A lone arginine stands out in an otherwise acidic and hydrophobic patch of strands and loops on the target, a lipoyl-binding domain-containing protein from an Alphaproteobacteria bacterium. The binder was a 113-residue nanobody, with residues numbered sequentially along each chain. All structures and effects on binding described here were computed, not measured, and may be mistaken.

Target sequence: MVLTHGAARLALTVLPARFEPMLDHMPVAAEGAGADEITAPMPGQITRILVEVGDEVVEGQDVAIIEAMKMENVLSAEARGTVREVAVKIGDNLNVDDLILALDLAEDG

Starting nanobody: DVQLQASGGGSVQAGGSLRLSCVASQNIDNLNTLGWYRQVPGSQRERVALIYRDYKLYAGSVEGRFTISRDNAKNSIYLQMNNLKPEDSAVYYCRAQDSGIYWGQGTQVTVSS

Modelled complex:
Amino acid sequence: MVLTHGAARLALTVLPARFEPMLDHMPVAAEGAGADEITAPMPGQITRILVEVGDEVVEGQDVAIIEAMKMENVLSAEARGTVREVAVKIGDNLNVDDLILALDLAEDG
Amino acid sequence: DVQLQASGGGSVQAGGSLRLSCVASQNIDNLNTLGWYRQVPGSQRERVALIYRDYKLYAGSVEGRFTISRDNAKNSIYLQMNNLKPEDSAVYYCRAQDSGIYWGQGTQVTVSS
């Protein structure tokens, strides 16, 4: 019985209409990058870097902040690993898909 | 594992102040980024503030009213909340990150009009 969301019950539940087309959740995650890279998801300026080369990070850990459209956007690691490279510095202006960080991924359970 | 214990919530009228505290079970000098989040029922937790070394970031809705700080000697972080508004009502959680992400238990803040 898997239910951790609203489709709990009925045989007829057939219809947890998978409405994924709620394409609002379709921000394509890693444009041009796998889980081992954090790239700019939009044009903007790096305002803070929260990690250094050699730091260990986990999925969901905040790693950098980019200002876009007058809003600060916090970027997070998508997998566990160790920071191999910080490819930017504070103040850099980036375009979509520019590399910000690269990780050496850990084996995760 | 880092355990975090948040406290300081309560009920106040709009315009009032509260100070939240969060005590870590380990030395916070070893923690990379510390922060406060809040959640109303039915919504995702949202970031309210973070602190990384000397850098502080606030959600736009609280900037100018809330201040995050840390006291490494007491293994604590704080959130001073001034000029509270009803929309600040939520359960507040402290969070620490480093080679893991650690959450405190929540403390309720309720602001009455």

In the starting model, the nanobody's CDR2 lay against the target's arginine, R48, and its L50, I65 and E72. CDR3 covered the target stretch from E56 to D62, while N32 in CDR1 hydrogen-bonded to the backbone of target L50. Framework residue R47 formed a salt bridge with target D62 and rested on target V74. Each variant was built on the best design so far, the current lead, and compared with it.

## Variant 1: Q97->E

Q97 in CDR3 lay against target Q61 and D62 and hydrogen-bonded to the D62 backbone. With glutamate there, the modelled interface improved, and this variant became the current lead. E97 kept those contacts but brought a like charge close to D62, and binder D98 lost a backbone hydrogen bond to target Q61. The contacts do not explain the gain.

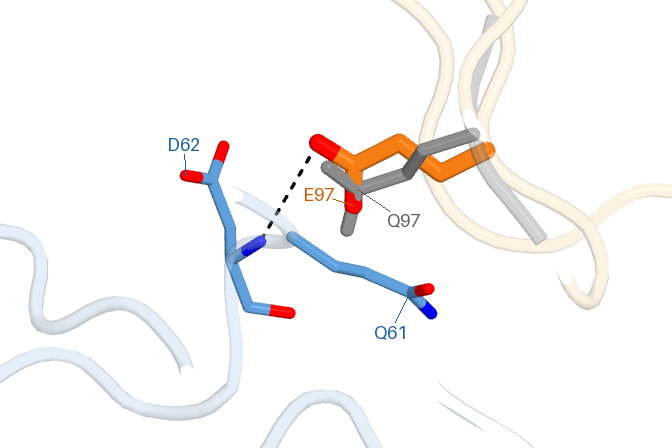
Q97->E beside target Q61 and D62, with the old side chain in gray, the new one in orange and target residues in blue. Throughout, dashed lines are the polar contacts of just the one model drawn; the description keeps to bonds found in a majority of the models.

## Variant 2: L57->I and R95->Y

L57 in CDR2 rested on target E72, and R95 in CDR3 hydrogen-bonded to the backbone of target G60. The pair was predicted to be strongly deleterious, leaving no reliable placement for the nanobody. Tyrosine may have lacked arginine's flexible reach, though the branching of isoleucine could also have mattered.

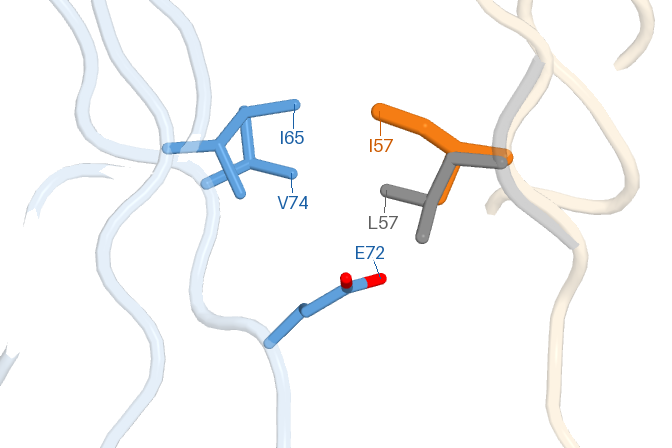
L57->I with target I65, E72 and V74.

## Variant 3: E97->Q and S99->Y

E97 contacted target Q61 and D62, while S99, also in CDR3, only grazed target E56, V58 and Q61. The modelled interface deteriorated sharply, and the binding mode became uncertain. Since glutamine at 97 merely restored the starting residue, suspicion fell on a tyrosine too bulky for position 99.

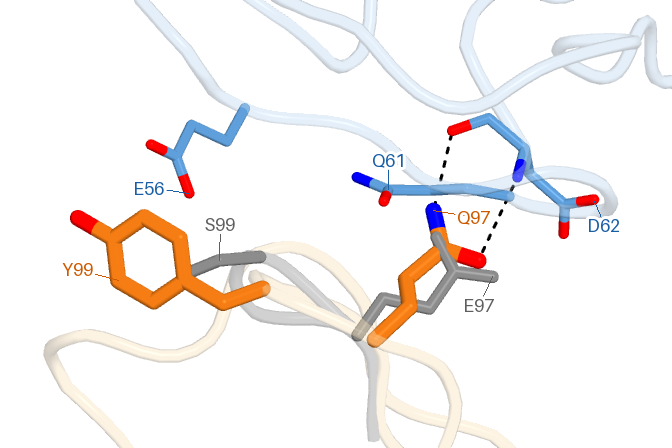
E97->Q and S99->Y with target E56, Q61 and D62.

## Variant 4: R53->T and Y55->L

In CDR2, R53 formed a salt bridge with target E52, and Y55 lay across target R48 and I65 while hydrogen-bonding to E72. A large deterioration was predicted, with no trustworthy arrangement of the complex. The swaps removed a charge and an aromatic ring together, so their effects could not be separated.

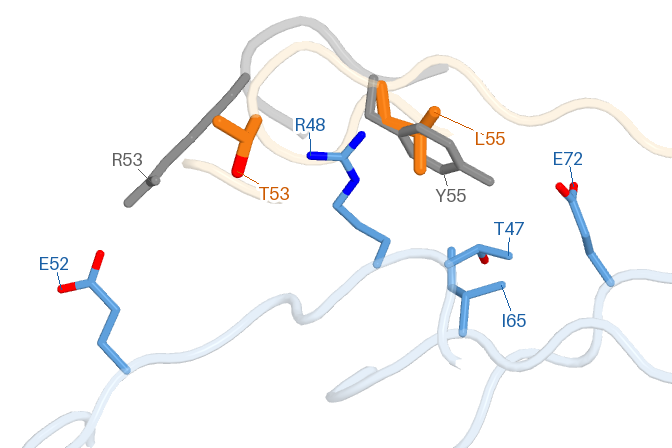
R53->T and Y55->L with target R48, E52, I65 and E72.

## Variant 5: N32->F and G100->E

N32 hydrogen-bonded to the backbone of target L50, and G100 in CDR3 brushed target V58 and Q61. These swaps were predicted to be highly deleterious, and the nanobody could not be placed with confidence. Phenylalanine has no side-chain hydrogen bond to offer, and glutamate added bulk and negative charge near an acidic surface. Either might have been responsible.

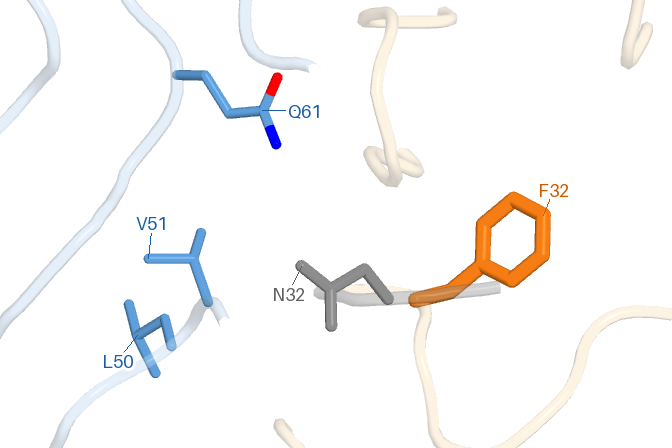
N32->F with target L50, V51 and Q61.

## Variant 6: Y52->M and Y55->W

These CDR2 tyrosines flanked target R48, with Y52 also touching target L50 and Y55 reaching target I65 and E72. Replacing both made the modelled interface much worse and left the pose in doubt. Both replacements could still offer hydrophobic surface, which suggested that shape or polar groups counted here too.

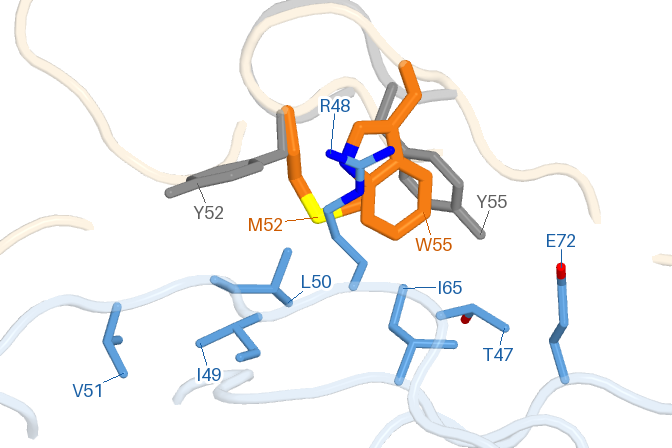
Y52->M and Y55->W with target R48, L50, I65 and E72.

## Variant 7: R53->H and R95->S

Binder R53 paired with target E52, and R95 reached the backbone of target G60. Without these arginines the modelled interface deteriorated severely, and no dependable pose emerged. Serine was probably too short to reach G60, but the swap at 53 was not ruled out as a cause.

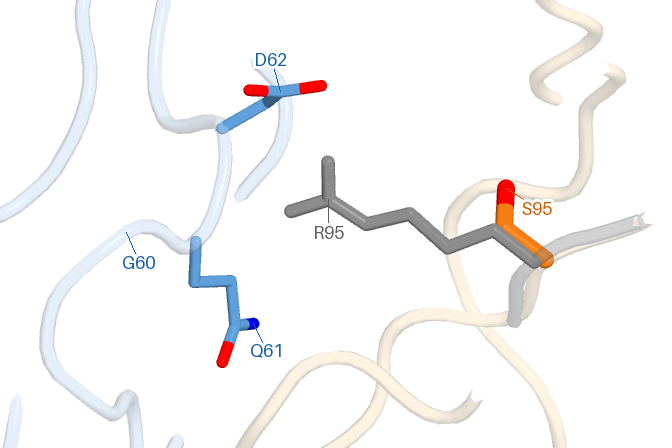
R95->S with target G60, Q61 and D62.

## Variant 8: Y52->H

Binder Y52 leaned on target R48 and L50. Histidine was predicted to be beneficial, and it joined E97 in the current lead. H52 kept the L50 packing, hydrogen-bonded to that residue's backbone, and engaged R48 through both its own backbone and its side chain. Binder D54 also gained a salt bridge with R48. The smaller ring, able to donate and accept hydrogen bonds, probably let CDR2 settle more closely around the arginine.

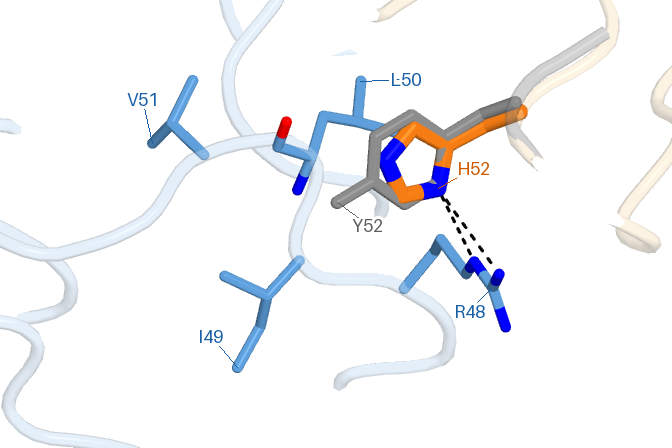
Y52->H with target R48, I49, L50 and V51.

## Variant 9: E97->H

Binder E97 sat against target Q61 and D62, bonding to the D62 backbone despite the neighbouring negative charge. Histidine was predicted to be strongly deleterious, and the model gave no convincing pose. Removing the like charge was evidently not enough. A ring may have been unable to follow the path that glutamate and glutamine shared.

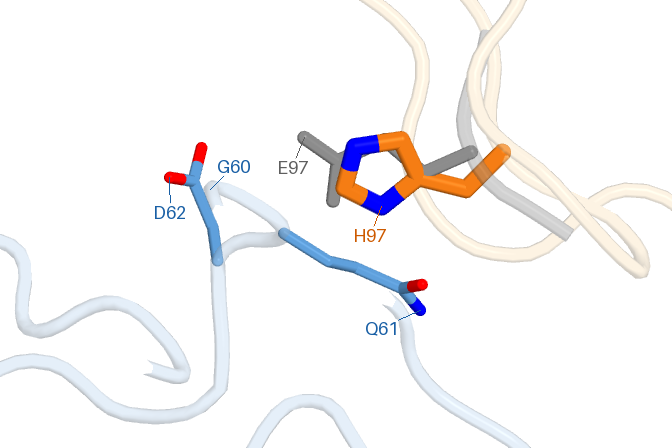
E97->H with target G60, Q61 and D62.

## Variant 10: R53->K and S99->G

Binder R53 held its salt bridge with target E52, and S99 skimmed target E56, V58 and Q61. The modelled interface improved, so both swaps were carried forward. K53 preserved the salt bridge, and G99 made the same light contacts as serine. Glycine may have relaxed the CDR3 turn, but the contacts gave no clear reason to credit either swap.

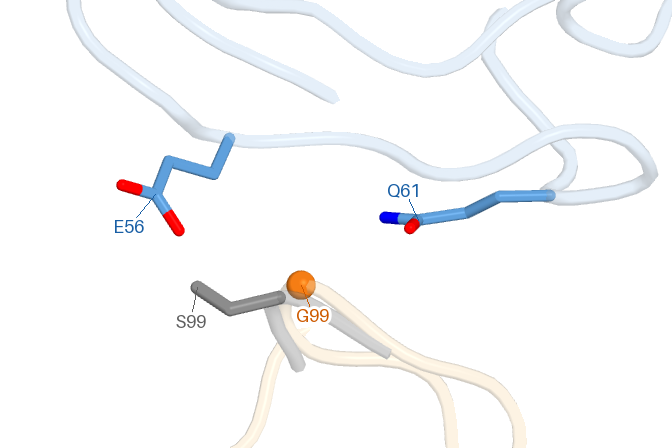
S99->G with target E56 and Q61.

## Variant 11: K53->L and D98->G

Binder K53 was paired with target E52, while D98 in CDR3 made only slight contact with target Q61. Together the swaps were predicted to be beneficial, and both entered the current lead.

L53 gave up the salt bridge, showing it to be dispensable here, and just brushed target R48. G98 lightly touched target E56 and Q61. The gains appeared elsewhere: binder N32 added hydrogen bonds to target D55 and Q61, and G99 made a backbone-to-backbone hydrogen bond with E56. A more flexible, less acidic CDR3 may have fitted closer to this acidic stretch, although neither swap was tested alone.

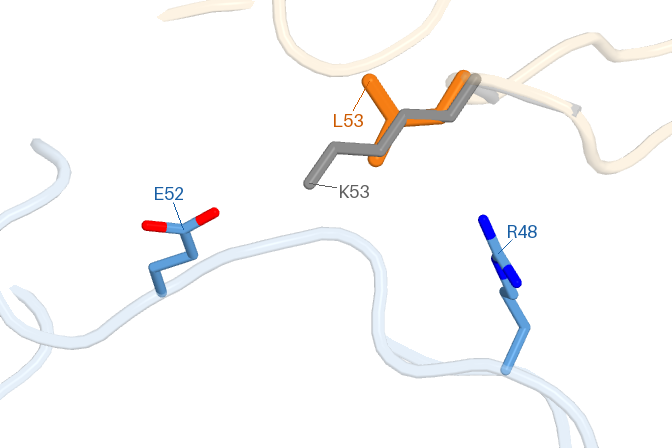
K53->L with target R48 and E52.

## Variant 12: Y55->P

Binder Y55 covered target R48 and I65. With proline, the modelled interface deteriorated drastically and the nanobody's position became unreliable. Proline removed the broad aromatic face and constrained the backbone, either of which could have upset CDR2.

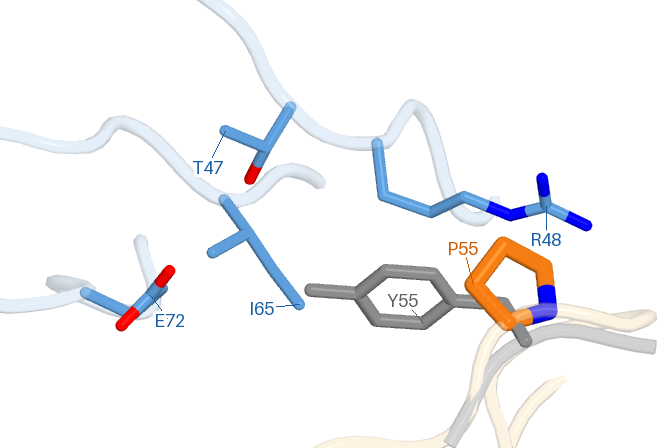
Y55->P with target T47, R48, I65 and E72.

## Variant 13: H52->F and R95->Y

Binder H52 hydrogen-bonded to target R48 and touched target L50, while R95 bonded to the target's G60 backbone. The prediction was strongly deleterious, with no credible pose. Phenylalanine lacks histidine's ring nitrogens, but Y95 had also been part of the unsuccessful variant 2, so blame remained unassigned.

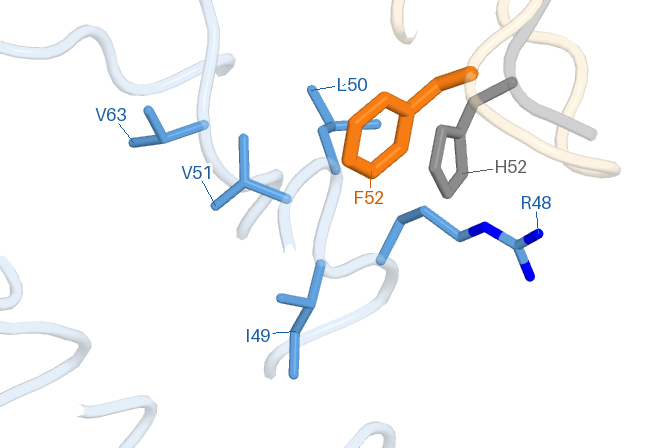
H52->F with target R48, L50, V51 and V63.

## Variant 14: I101->F

I101 in CDR3 nestled against target V58, G60 and Q61. The modelled interface deteriorated greatly with phenylalanine. F101 touched the same residues, but the hydrogen bonds from binder N32 to Q61 and from R95 to the G60 backbone disappeared. The larger ring probably wedged the neighbouring polar contacts apart.

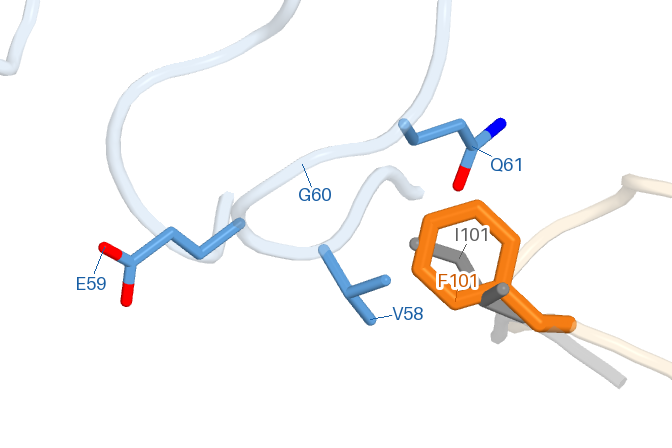
I101->F with target V58, E59, G60 and Q61.

## Variant 15: T33->V

T33 in CDR1 only just reached target L50. Valine was predicted to be neutral and was not retained. V33 made fuller contact with the leucine, as might be expected when a methyl replaces a hydroxyl, but the extra packing apparently added little.

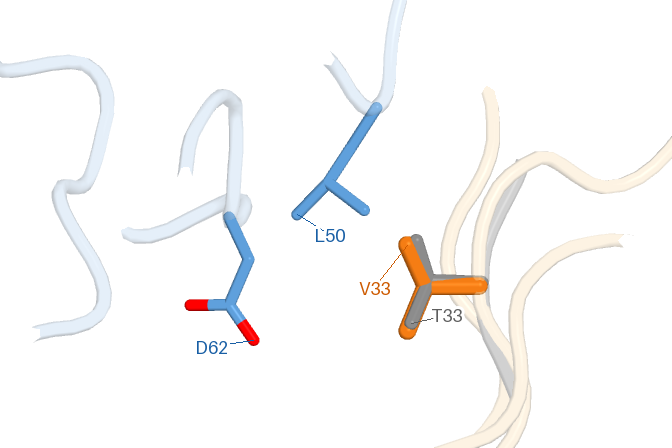
T33->V with target L50 and D62.

## Variant 16: L57->N and G100->W

Binder L57 lay on target E72, and G100 passed lightly over target V58 and Q61. A steep deterioration of the modelled interface followed, leaving the pose unresolved. Tryptophan may have crowded the CDR3 turn, or asparagine may have been a poor substitute for leucine's nonpolar surface.

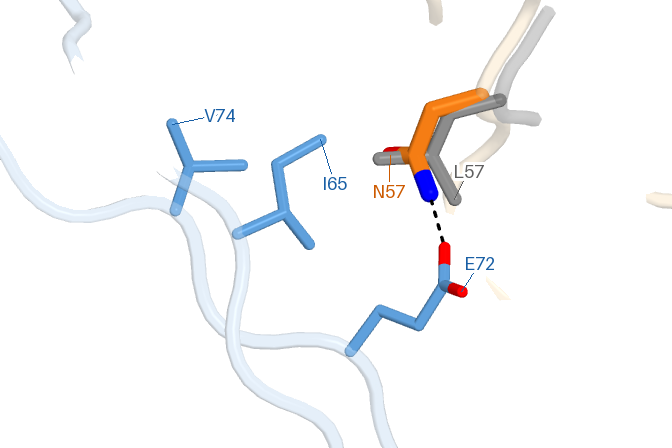
L57->N with target I65, E72 and V74.

## Variant 17: H52->W

Binder H52 sat against target L50 and hydrogen-bonded to R48. Tryptophan was predicted to be severely deleterious. The nanobody adopted a different pose, with W52 against target M42, A68, M69 and M71 to N73. The double ring probably could not fit the spot that had accommodated histidine and tyrosine.

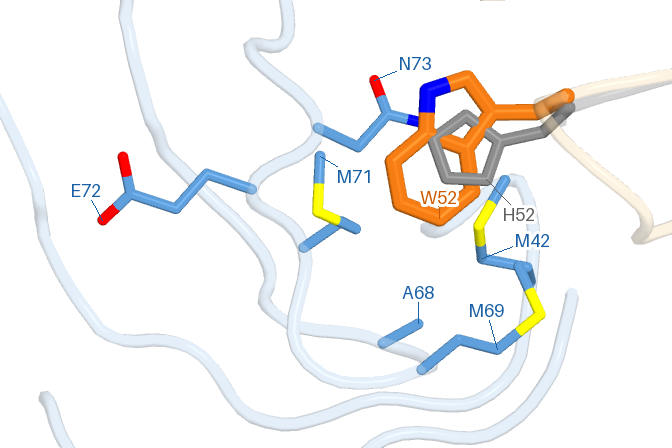
H52->W with target M42, A68, M69, M71, E72 and N73.

## Variant 18: G98->Y

Binder G98 was in glancing contact with target E56 and Q61. Tyrosine made the modelled interface deteriorate, plainly but not drastically. Y98 found no consistent partner, and binder N32 lost its hydrogen bonds to target D55, Q61 and the L50 backbone. Bulk in CDR3 seemed to have disturbed CDR1 as well.

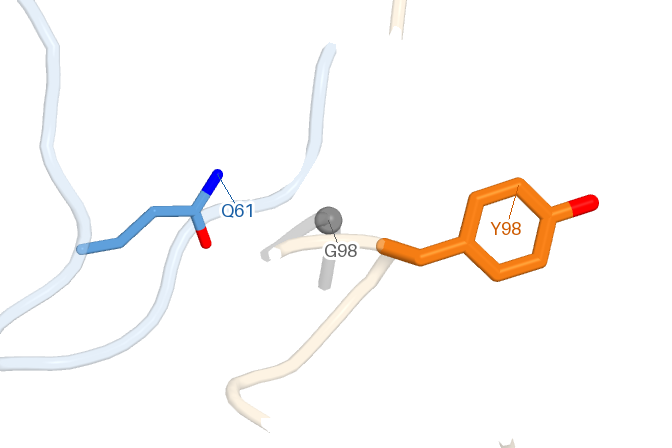
G98->Y with target Q61.

## Variant 19: N32->F and G99->L

Binder N32 hydrogen-bonded to target D55, Q61 and the L50 backbone, while G99 used its backbone to bond with target E56 and Q61. This combination was predicted to be highly deleterious. Neither new residue held a stable contact with the target. Both swaps put hydrophobic bulk into a close polar network, a likely mismatch in each case.

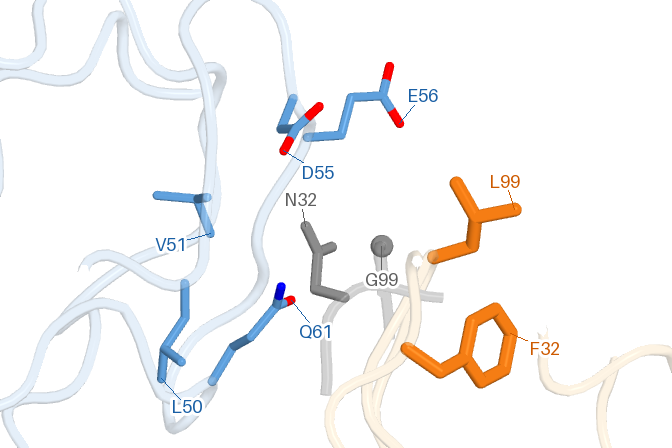
N32->F and G99->L with target L50, D55, E56 and Q61.

## What the target wants

The best design overall was variant 11, carrying Y52->H, R53->L, Q97->E, D98->G and S99->G. Its modelled interface was confident and far better than the starting one.

Final nanobody: DVQLQASGGGSVQAGGSLRLSCVASQNIDNLNTLGWYRQVPGSQRERVALIHLDYKLYAGSVEGRFTISRDNAKNSIYLQMNNLKPEDSAVYYCRAEGGGIYWGQGTQVTVSS

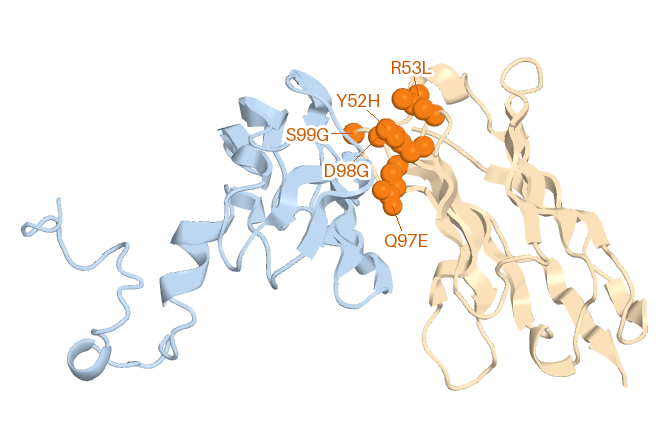
The final complex, with the target in pale blue, the nanobody in pale orange and the side chains that differ from the start as orange spheres.

Around target R48, the predictions favored a compact hydrogen-bonding ring at binder position 52, an acidic partner at 54 and tyrosine at 55. Binder leucines 50 and 57 lay against target I65 and E72, while position 53 did not need a positive charge.

Along the target's acidic stretch, they favored a small amide at binder position 32, glycines at 98 and 99, glutamate at 97, and isoleucine over phenylalanine at 101. Binder R47 paired with target D62 but was never varied. R95 bonded to the target's G60 backbone, and every variant replacing it fared poorly, though always alongside another swap.

The features to avoid, as predicted, were tryptophan at binder position 52, proline at 55, histidine at 97, and bulky side chains from 98 to 101, with the evidence at 99 and 100 coming from paired swaps. Overall, the models favored a close, hydrogen-bonded fit over added hydrophobic bulk.